# Editing an antibody Fv against a UPF0102 protein

The target was the UPF0102 protein SAMN02745136_00278 from Bacillota: MYNKRTIGSEKEQKAAAYLTSAGYRILAANFFTRSGEIDLIAREGEVLVFIEVKYRKDLQSGSPLEAVDSRKIRNICKAARYYMYINHIPEDTPCRFDAVGIVEEEITLIRNAFDAQF

The starting binder was an antibody Fv with heavy and light variable domains: VH: EVQLVQSGAEVKKPGESLKISCKGSGYDFPAYDIGWVRQMPGKGLEWMGDIHIYFGDTTYSEKFKVQVTISADKSISTAYLQWSSLKASDTAMYYCARPLQLTGVSPEDDVEYWGQGTLVTVSS VL: DIVMTQTPLSLSVTPGQPASISCRSSQSVFEKNGDSQLHWYLQKPGQSPQLLIYKASNRASGVPDRFSGSGSGTDFTLKISRVEAEDVGVYYCSQDGRKTYTFGQGTKVEIK

Structure prediction before any mutation:
Amino acid sequence: MYNKRTIGSEKEQKAAAYLTSAGYRILAANFFTRSGEIDLIAREGEVLVFIEVKYRKDLQSGSPLEAVDSRKIRNICKAARYYMYINHIPEDTPCRFDAVGIVEEEITLIRNAFDAQF
Amino acid sequence: EVQLVQSGAEVKKPGESLKISCKGSGYDFPAYDIGWVRQMPGKGLEWMGDIHIYFGDTTYSEKFKVQVTISADKSISTAYLQWSSLKASDTAMYYCARPLQLTGVSPEDDVEYWGQGTLVTVSS
Amino acid sequence: DIVMTQTPLSLSVTPGQPASISCRSSQSVFEKNGDSQLHWYLQKPGQSPQLLIYKASNRASGVPDRFSGSGSGTDFTLKISRVEAEDVGVYYCSQDGRKTYTFGQGTKVEIK
């Protein structure tokens, strides 16, 4: 059963619903650690997917997916390694980092939005 | 069965160093944090700091961050609280705890465990 | 730093009677997914603290249903519907922030 304590903001809920309709199986939301957090964690087939959800309330910032800070990427990767550890997921499991951008009501999914930095 | 077993009581003099331990068993030790709590005689509980075992990252209360060092050794599932130079005002009971985890992944994250406490007495 | 203030600091109760302890924070307690990160502990004489209530209102495993918690924001309450002899000890509220953890000063509960 999906862990109810991980229900996040409306934006994360919208992203989760969109991803589910796109064939993802949501495993966790709002996974916090002291060094980083992951908005959504899912499977697409056999691939373990870590998802960053970005929201922009206006159009002047352009695509919400244009700039993922390298520091943010490192923190996401640290949190992903920790998630895999505590769930006994082998380190060689196929993994991917996706991004979901939300501008008003428009949702954009970018598969493989950034590479792991360990 | 999850247990946190702390090292025994200590009687020390001011200026001496001390390292007390907290050994975790019955669970995946690196997967969880360990926190330290002080209780001075007749007083309440004070959070001192914690360590994220998997990453080795420490967080300290401002009150304690220059007074103690928190560390861990994953290979023997043990966390430590350490003073380089004890003061009489360090006389207290010290608890370790595996606090609630905010990860949202496992129901076990909603369970908290405490060690039995280590009494440290510092007197001339 | 967030300050947690408990009232009363001491409570003397006739067995079988209700008890209520208030915890007030100097700022809103951190919320994650709508859950206030406020917890209640009991430290019985000579024992380590034990978790009673987590996230304002959830009873920890093994805690009798005569214990209940409520509140949000800055004001929280622990209630014991019928105090028993085994409930004697010091009760603490605490907040669990992202980088800090703070205890209230404690409420000593005694039997008359």
């Amino acid at each position: 059963m999906y862990n109810k304590r991980t229900i996040g903001s409306e934006k994360e809920q919208k992203a989760a619903a969109y991803l589910t309709s796109a064939g993802y199986r949501i495993l966790a939301a709002n996974f916090f650690t002291r060094s980083g957090e992951i908005d959504l964690i899912a499977r697409e087939g056999e691939v373990l997917v870590f998802i960053e959800v970005k929201y922009r309330k206006d159009l002047q910032s352009g695509s919400p997916l244009e700039a993922v800070d390298s520091r943010k990427i490192r923190n996401i990767c640290k949190a992903a390694r920790y998630y895999m550890y505590i769930n006994h997921i082998p380190e060689d499991t196929p993994c991917r980092f996706d991004a979901v951008g939300i501008v008003e009501e428009e949702i954009t999914l970018i598969r493989n939005a950034f590479d792991a930095q360990f | 069965e999850v247990q946190l077993v702390q090292s025994g009581a200590e009687v020390k003099k001011p200026g001496e160093s001390l390292k007390i331990s907290c050994k975790g068993s019955g669970y995946d030790f690196p997967a969880y944090d360990i926190g330290w709590v002080r209780q001075m005689p007749g007083k309440g509980l004070e959070w001192m700091g914690d360590i994220h075992i998997y990453f080795g990252d420490t967080t300290y209360s401002e009150k304690f961050k220059v007074q103690v060092t928190i560390s861990a050794d994953k290979s023997i599932s043990t966390a430590y609280l350490q003073w380089s130079s004890l003061k009489a005002s360090d006389t207290a009971m010290y608890y370790c705890a595996r606090p609630l985890q905010l990860t949202g992944v496992s129901p076990e994250d909603d369970v908290e465990y405490w060690g039995q406490g280590t009494l440290v007495t510092v007197s001339s | 730093d967030i300050v947690m203030t408990q009232t009363p600091l001491s409570l003397s109760v006739t067995p079988g009677q209700p008890a209520s302890i208030s915890c007030r924070s100097s700022q809103s307690v951190f919320e994650k997914n709508g859950d206030s990160q406020l917890h209640w502990y009991l430290q019985k004489p000579g024992q380590s603290p034990q978790l009673l209530i987590y996230k304002a209102s959830n009873r920890a495993s093994g805690v009798p249903d005569r214990f209940s918690g409520s509140g949000s924001g800055t004001d929280f309450t622990l209630k014991i519907s019928r105090v028993e002899a085994e409930d004697v000890g010091v009760y603490y509220c605490s907040q669990d922030g992202r980088k800090t953890y703070t205890f209230g000063q404690g409420t000593k509960v005694e039997i008359k």

Residues are numbered sequentially along each chain, not by an antibody scheme. All structures and binding outcomes here were predicted by computer, and none was measured.

The site spanned a helix, strands and loops. The target's helix presented Lys78, Tyr82 and Tyr85 to heavy CDR-H1 and CDR-H2. A strand carrying Phe31 and Phe32 lay near heavy CDR-H3 and the light chain. In the adjoining target loop, Arg34 formed salt bridges with heavy Asp33 and Asp50, while Ser35 hydrogen-bonded to heavy Asp57.

## Heavy Ser106Gly

Heavy Ser106, in CDR-H3, only grazed target Arg5. Ser106Gly was predicted to render the binder neither more nor less potent, and the starting design remained the current lead. Glycine made no lasting contact, and the salt bridge from heavy Asp110 to target Arg5 disappeared, suggesting that neither the serine nor that bridge contributed much.

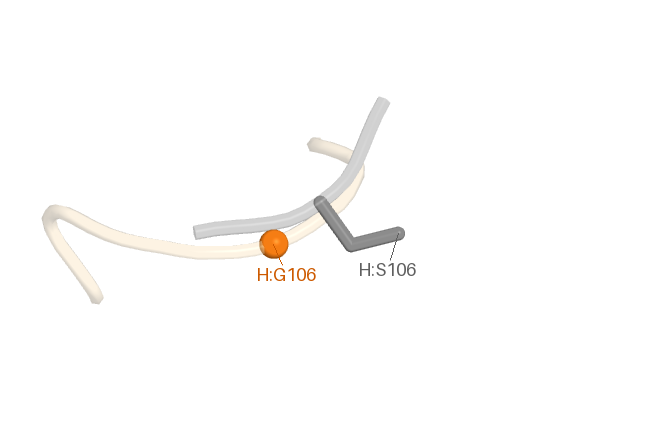
Heavy Ser106Gly, with no target residue near enough to draw; close-ups show old side chains in gray, new ones in orange and target residues in blue. Each close-up shows one of several predicted models, with close polar atoms joined by dashes; the text goes by what most predictions agree on, which may be fewer bonds.

## Light Lys32Leu

Light Lys32, in CDR-L1, made glancing contact with target Asn30 and Phe32. Versus the current lead, the Lys32Leu variant was predicted to be much the stronger binder, and it took the lead.

Leucine packed against both residues. Further contacts appeared from light Phe30 to target Phe32, from light Asn33 to the backbone of target Ala29, and from heavy Phe55 to target Ser35. A nonpolar side chain probably suited the aromatic surface better than lysine, whose charge is costly to remove from water.

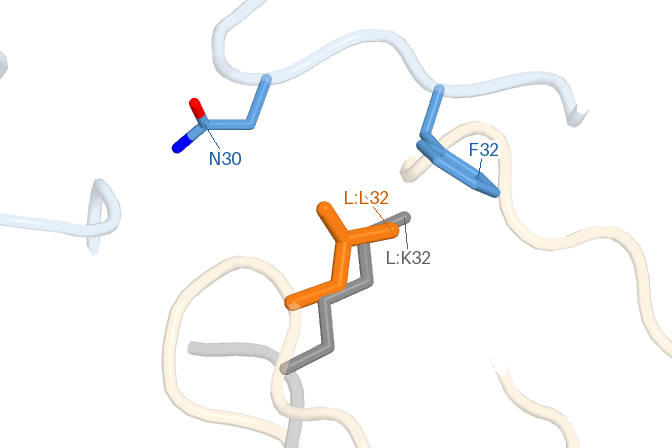
Light Lys32Leu beside target Asn30 and Phe32.

## Heavy Val105Trp

Heavy Val105, in CDR-H3, rested on target Phe31. The Val105Trp variant showed reduced predicted binding and was set aside.

Tryptophan reached target Ala28, Phe31, Tyr83, Ile86 and Asn87, hydrogen-bonding to the last, and new contacts formed around target Arg34. However, light Leu32 lost its packing on target Asn30, and light Asn33 its bond to target Ala29. Accommodating the large ring may have unsettled CDR-L1 at a cost that the added contacts did not repay.

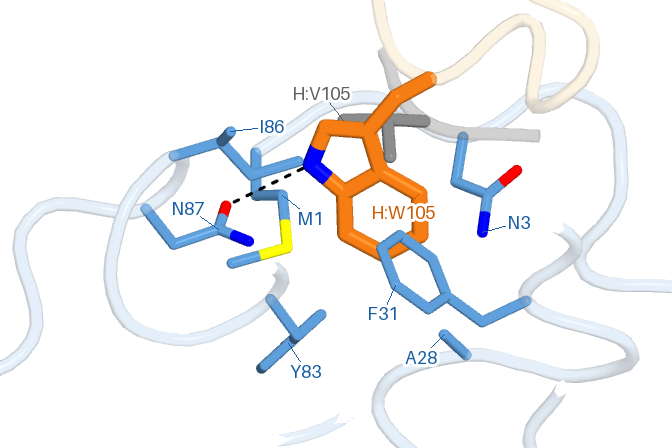
Heavy Val105Trp among target residues including Ala28, Phe31, Tyr83, Ile86 and Asn87.

## Heavy Asp57Leu and Thr59Val, light Phe30Trp and Tyr101Ser

Heavy Asp57 hydrogen-bonded to target Ser35 and paired with target Lys78. Light Phe30 lay against target Phe32, while heavy Thr59 and light Tyr101 brushed target Arg34. The computed verdict on replacing all four was a large loss in affinity, so the current lead stood.

Light Trp30 kept the aromatic packing, light Ser101 hydrogen-bonded to target Arg34, and heavy Val59 had no stable partner. Heavy Leu57 touched target Ser35 but could make neither of aspartate's polar interactions. That was a plausible cause, although no edit was tested alone.

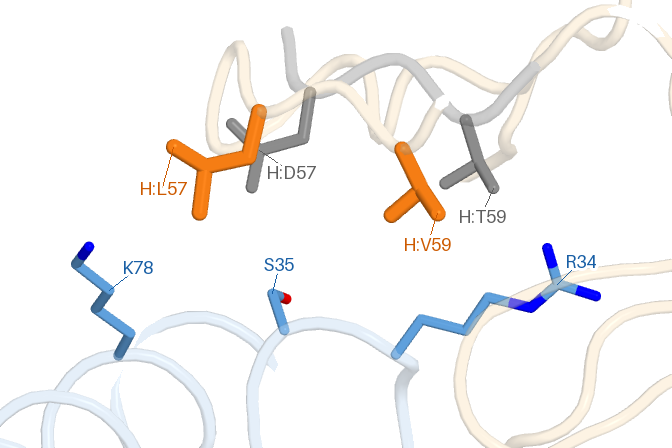
Heavy Asp57Leu and Thr59Val with target Arg34, Ser35 and Lys78.

## Heavy Ala31Ile, Tyr54Val and Pro107Ala, light Arg98Tyr

The backbone of heavy Ala31 hydrogen-bonded to target Tyr82, heavy Tyr54 covered target Arg81, Tyr82 and Tyr85, and heavy Pro107 had no persistent contact. Light Arg98 packed against target Phe32 and formed a salt bridge with target Glu37. Together, the four edits were predicted to render the binder far less potent, and none was kept.

The complex could not be modelled reliably, leaving the new contacts unknown. Lost aromatic packing, crowding at the helix or the missing charge pair could each have contributed.

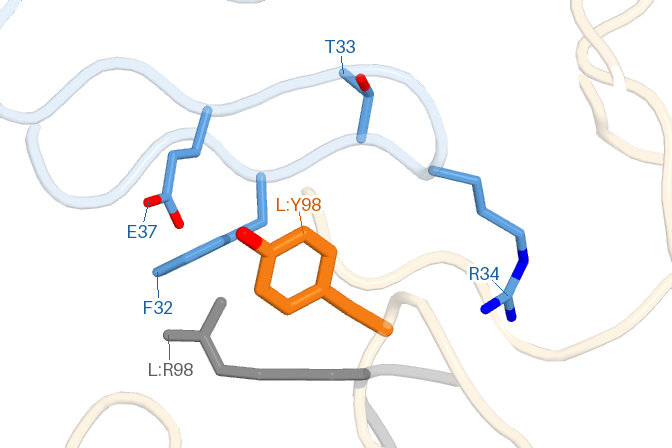
Light Arg98Tyr with target Phe32, Thr33, Arg34 and Glu37.

## Heavy Phe55Leu

Heavy Phe55, in CDR-H2, contacted target Thr33, Ser35, Lys78 and Tyr82. Versus the current lead, the Phe55Leu variant was predicted to be the stronger binder, and the edit was carried forward with light Lys32Leu. Leucine retained only the packing on target Lys78, so the contacts did not explain the gain. The smaller side chain may have fitted more easily between loop and helix.

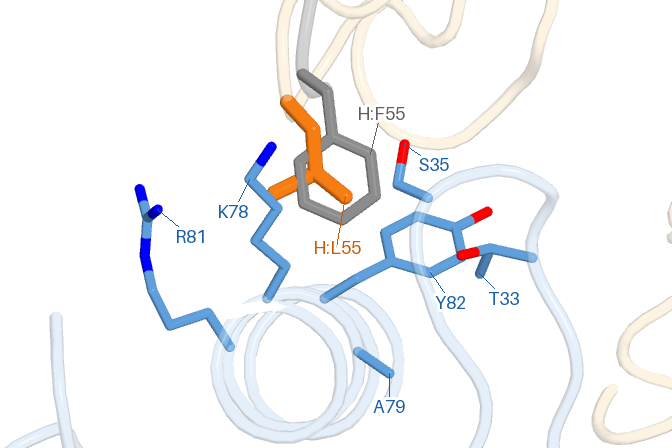
Heavy Phe55Leu among target residues including Thr33, Ser35, Lys78 and Tyr82.

## Light Arg98Leu

Light Arg98, the CDR-L3 partner of target Phe32 and Glu37, was next edited alone. The Arg98Leu variant showed reduced computed binding and was dropped. Leucine merely skimmed target Phe32 and Arg34, and new contacts from heavy Asp33 and Asp57 did not compensate. Arginine probably suited this position because it offered both a long stem for packing and a positive tip for the glutamate.

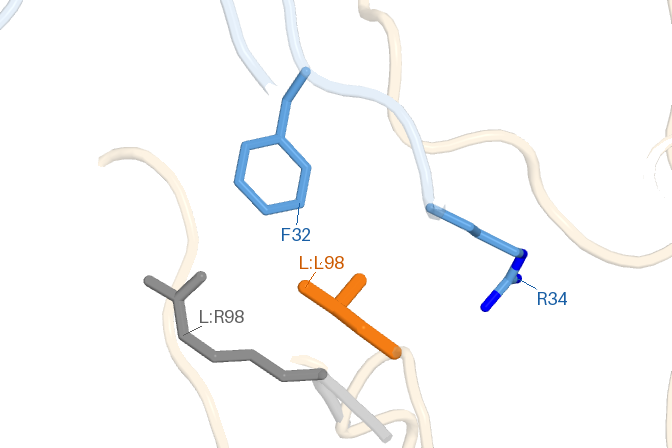
Light Arg98Leu near target Phe32 and Arg34, with the old binder laid onto the new pose.

## Light Asp96Ser

Light Asp96, in CDR-L3, formed a salt bridge with target Arg34. The prediction for Asp96Ser was no real difference in affinity, and the current lead was retained. Serine made no stable contact, and light Asn33 lost a bond to the backbone of target Gly8, while light Tyr101 settled against target Arg34. The bridge may have been dispensable because heavy Asp50 also paired with that arginine.

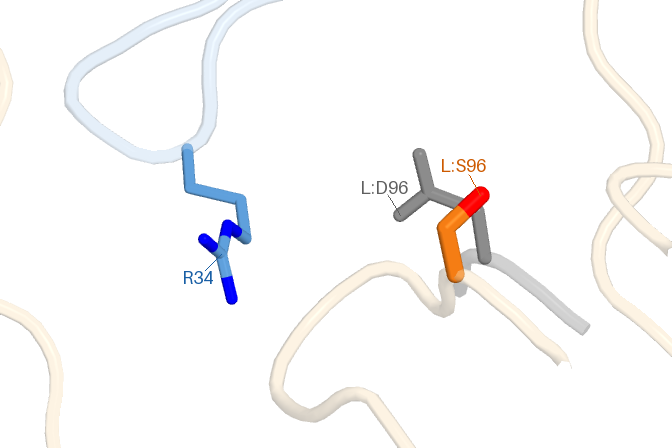
Light Asp96Ser with target Arg34.

## Light Lys99Ala

Light Lys99, also in CDR-L3, scarcely reached target Arg34. Lys99Ala left the binder neither more nor less potent in the prediction and was not adopted. Alanine hydrogen-bonded to that arginine through its backbone, which suggested that the side chain mattered little here.

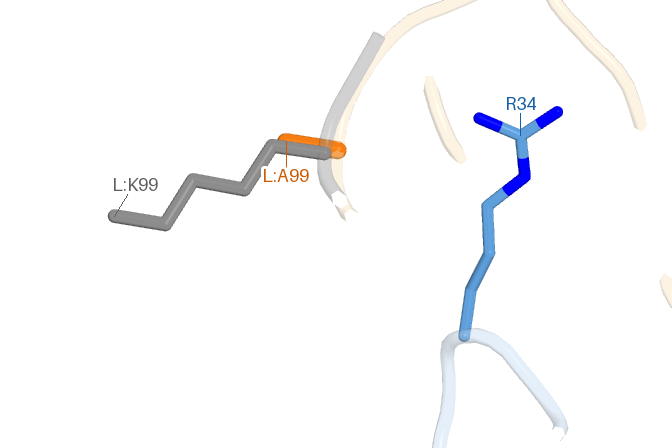
Light Lys99Ala with target Arg34.

## Heavy Asp50Asn, Thr103Glu and Gly104Val, light Arg98Ser

Heavy Asp50 paired with target Arg34, heavy Thr103 lay on target Phe31, heavy Gly104 grazed target Arg5, and light Arg98 engaged target Phe32 and Glu37. Versus the current lead, the variant with all four edits was predicted to be much the weaker binder, and it was discarded.

The binder shifted. Heavy Glu103 gained a salt bridge to target Arg5, and heavy Val104 packed against target Phe31, Tyr82 and Ile86, while heavy Val105 left Phe31. Heavy Asn50 and light Ser98 both lacked their predecessors' salt bridges. Those losses, or added bulk in CDR-H3, may have outweighed the gains, including new contacts around target Arg34.

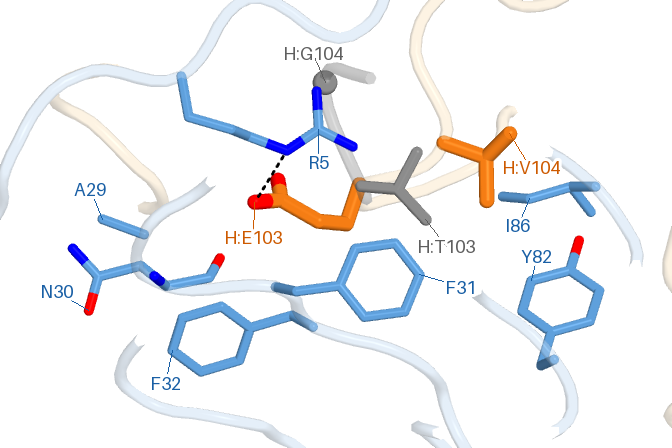
Heavy Thr103Glu and Gly104Val among target residues including Arg5, Phe31, Phe32, Tyr82 and Ile86.

## Heavy Tyr32His, His52Ile and Asp57Gln, light Phe30Lys

Heavy Tyr32 brushed target Tyr82, heavy His52 packed against target Thr33 and Tyr82, heavy Asp57 held target Ser35 and Lys78, and light Phe30 met target Phe32. The combined variant showed greatly reduced predicted binding, leaving the current lead in place.

The binder adopted a different pose. Heavy Ile52 preserved the packing, but heavy His32 and light Lys30 had no steady partners. Heavy Gln57 kept the hydrogen bond and touched target Arg34, yet lost the salt bridge. Both designs lacking heavy Asp57 thus fared poorly, hinting that its charge mattered, though each carried other edits.

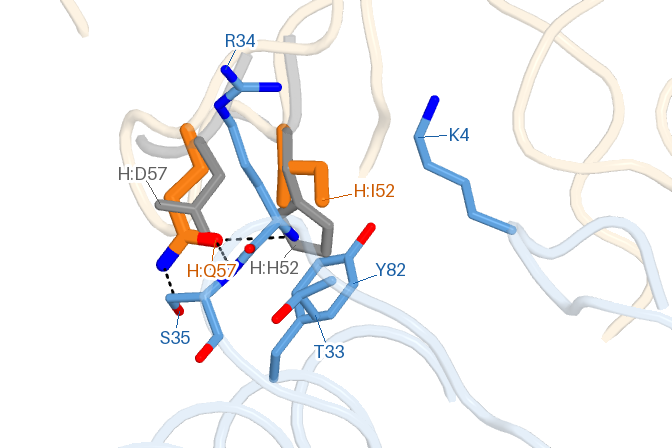
Heavy Asp57Gln and His52Ile near target Thr33, Arg34, Ser35 and Tyr82, with the old binder laid onto the new pose.

## Heavy Asp110Asn

Heavy Asp110, in CDR-H3, formed a salt bridge with target Arg5. The computed verdict on Asp110Asn was no real difference in affinity, and the edit was not kept. Asparagine made no lasting contact, and the contacts from heavy Val105 to target Phe31 and from light Asn33 to target Gly8 also lapsed. As with heavy Ser106Gly, the bridge seemed expendable, perhaps because water could satisfy both charges.

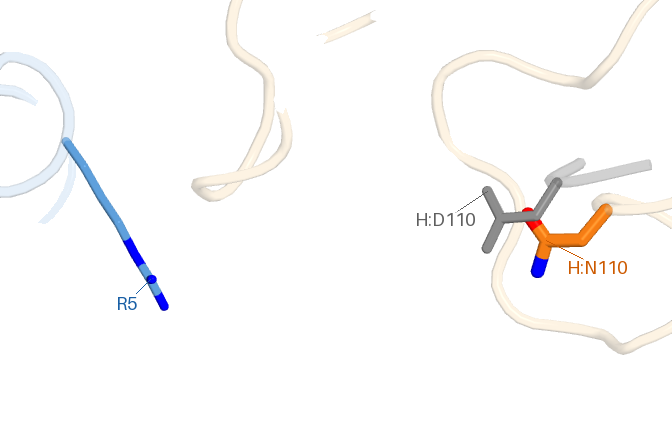
Heavy Asp110Asn with target Arg5.

## Heavy His52Asn, Leu102Asn and Val111Asp, light Asp96Pro

Heavy His52 touched target Thr33 and Tyr82, heavy Leu102 lay on target Phe32, heavy Val111 had no regular target contact, and light Asp96 paired with target Arg34. The four edits were predicted to render the binder more potent, and this design became the current lead.

Heavy Asn52 still packed against target Tyr82, now joined by heavy Leu55. Heavy Asn102 only skimmed target Phe32, and neither heavy Asp111 nor light Pro96 engaged the target steadily. Better seating on the helix or altered loop shapes may have helped, but the contacts explained little, and no single edit could be credited.

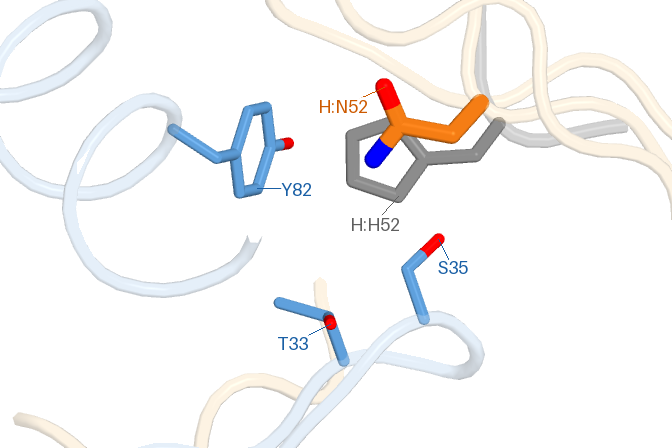
Heavy His52Asn with target Thr33, Ser35 and Tyr82.

## Light Asn33Gln

Light Asn33, in CDR-L1, hydrogen-bonded to target Asn30 and the backbone of target Ala29. Versus the current lead, the Asn33Gln variant was predicted to be an equally good binder, and the lead did not change. Glutamine kept the backbone bond and packed against Asn30, while light Arg98 lost its packing on target Phe32. The longer amide apparently served much the same purpose.

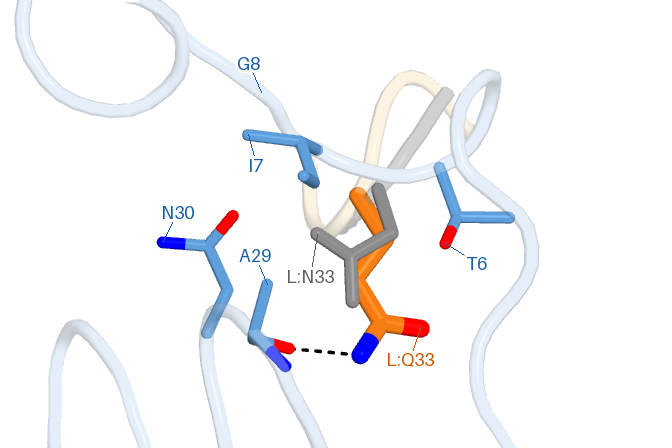
Light Asn33Gln with target Thr6, Ile7, Gly8, Ala29 and Asn30.

## The final design

The best design combined light Lys32Leu and Asp96Pro with heavy His52Asn, Phe55Leu, Leu102Asn and Val111Asp. It was predicted to bind far better than the start, through a confidently modelled interface.

Its sequence was: VH: EVQLVQSGAEVKKPGESLKISCKGSGYDFPAYDIGWVRQMPGKGLEWMGDINIYLGDTTYSEKFKVQVTISADKSISTAYLQWSSLKASDTAMYYCARPLQNTGVSPEDDDEYWGQGTLVTVSS VL: DIVMTQTPLSLSVTPGQPASISCRSSQSVFELNGDSQLHWYLQKPGQSPQLLIYKASNRASGVPDRFSGSGSGTDFTLKISRVEAEDVGVYYCSQPGRKTYTFGQGTKVEIK

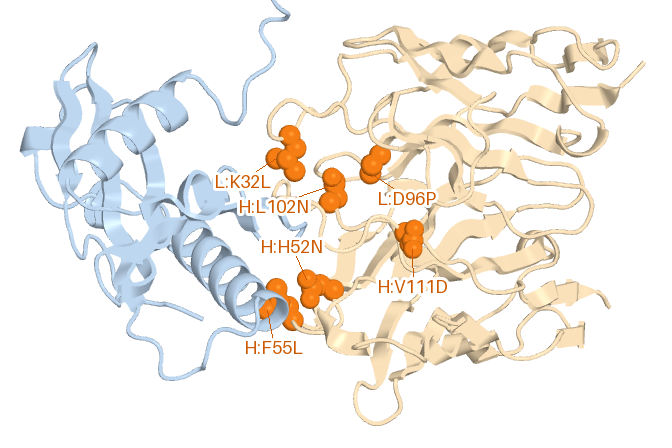
The final complex, with the target in pale blue, the binder in pale orange and side chains that differ from the start as orange spheres.

## What this target wants from a binder

The predictions favored nonpolar cover for the target's aromatic strand. Light Leu32, the largest gain from a single edit, joined light Phe30 on target Phe32, while the compact heavy Thr103 and Val105 lay on target Phe31. Along the target's helix, the best design placed heavy Asp28, Pro30 and Ala31 at Tyr85, the aromatic heavy Tyr54 across both tyrosines, and heavy Asn52 and Gln101 at Tyr82. Leucine was preferred to phenylalanine at heavy 55, and either amide served at light 33.

Among charges, the predictions most clearly favored light Arg98 opposite target Glu37. Heavy Asp57 opposite target Lys78 and heavy Asp50 opposite target Arg34 also appeared worth keeping, on the weaker evidence of combined edits. The salt bridges from light Asp96 and heavy Asp110 were dispensable.

The predictions disfavored lysine at light 32, tryptophan at heavy 105 and loss of the arginine at light 98. At both heavy 55 and heavy 105, the larger side chain touched more of the target yet gave weaker predicted binding, so added bulk was no substitute for fit.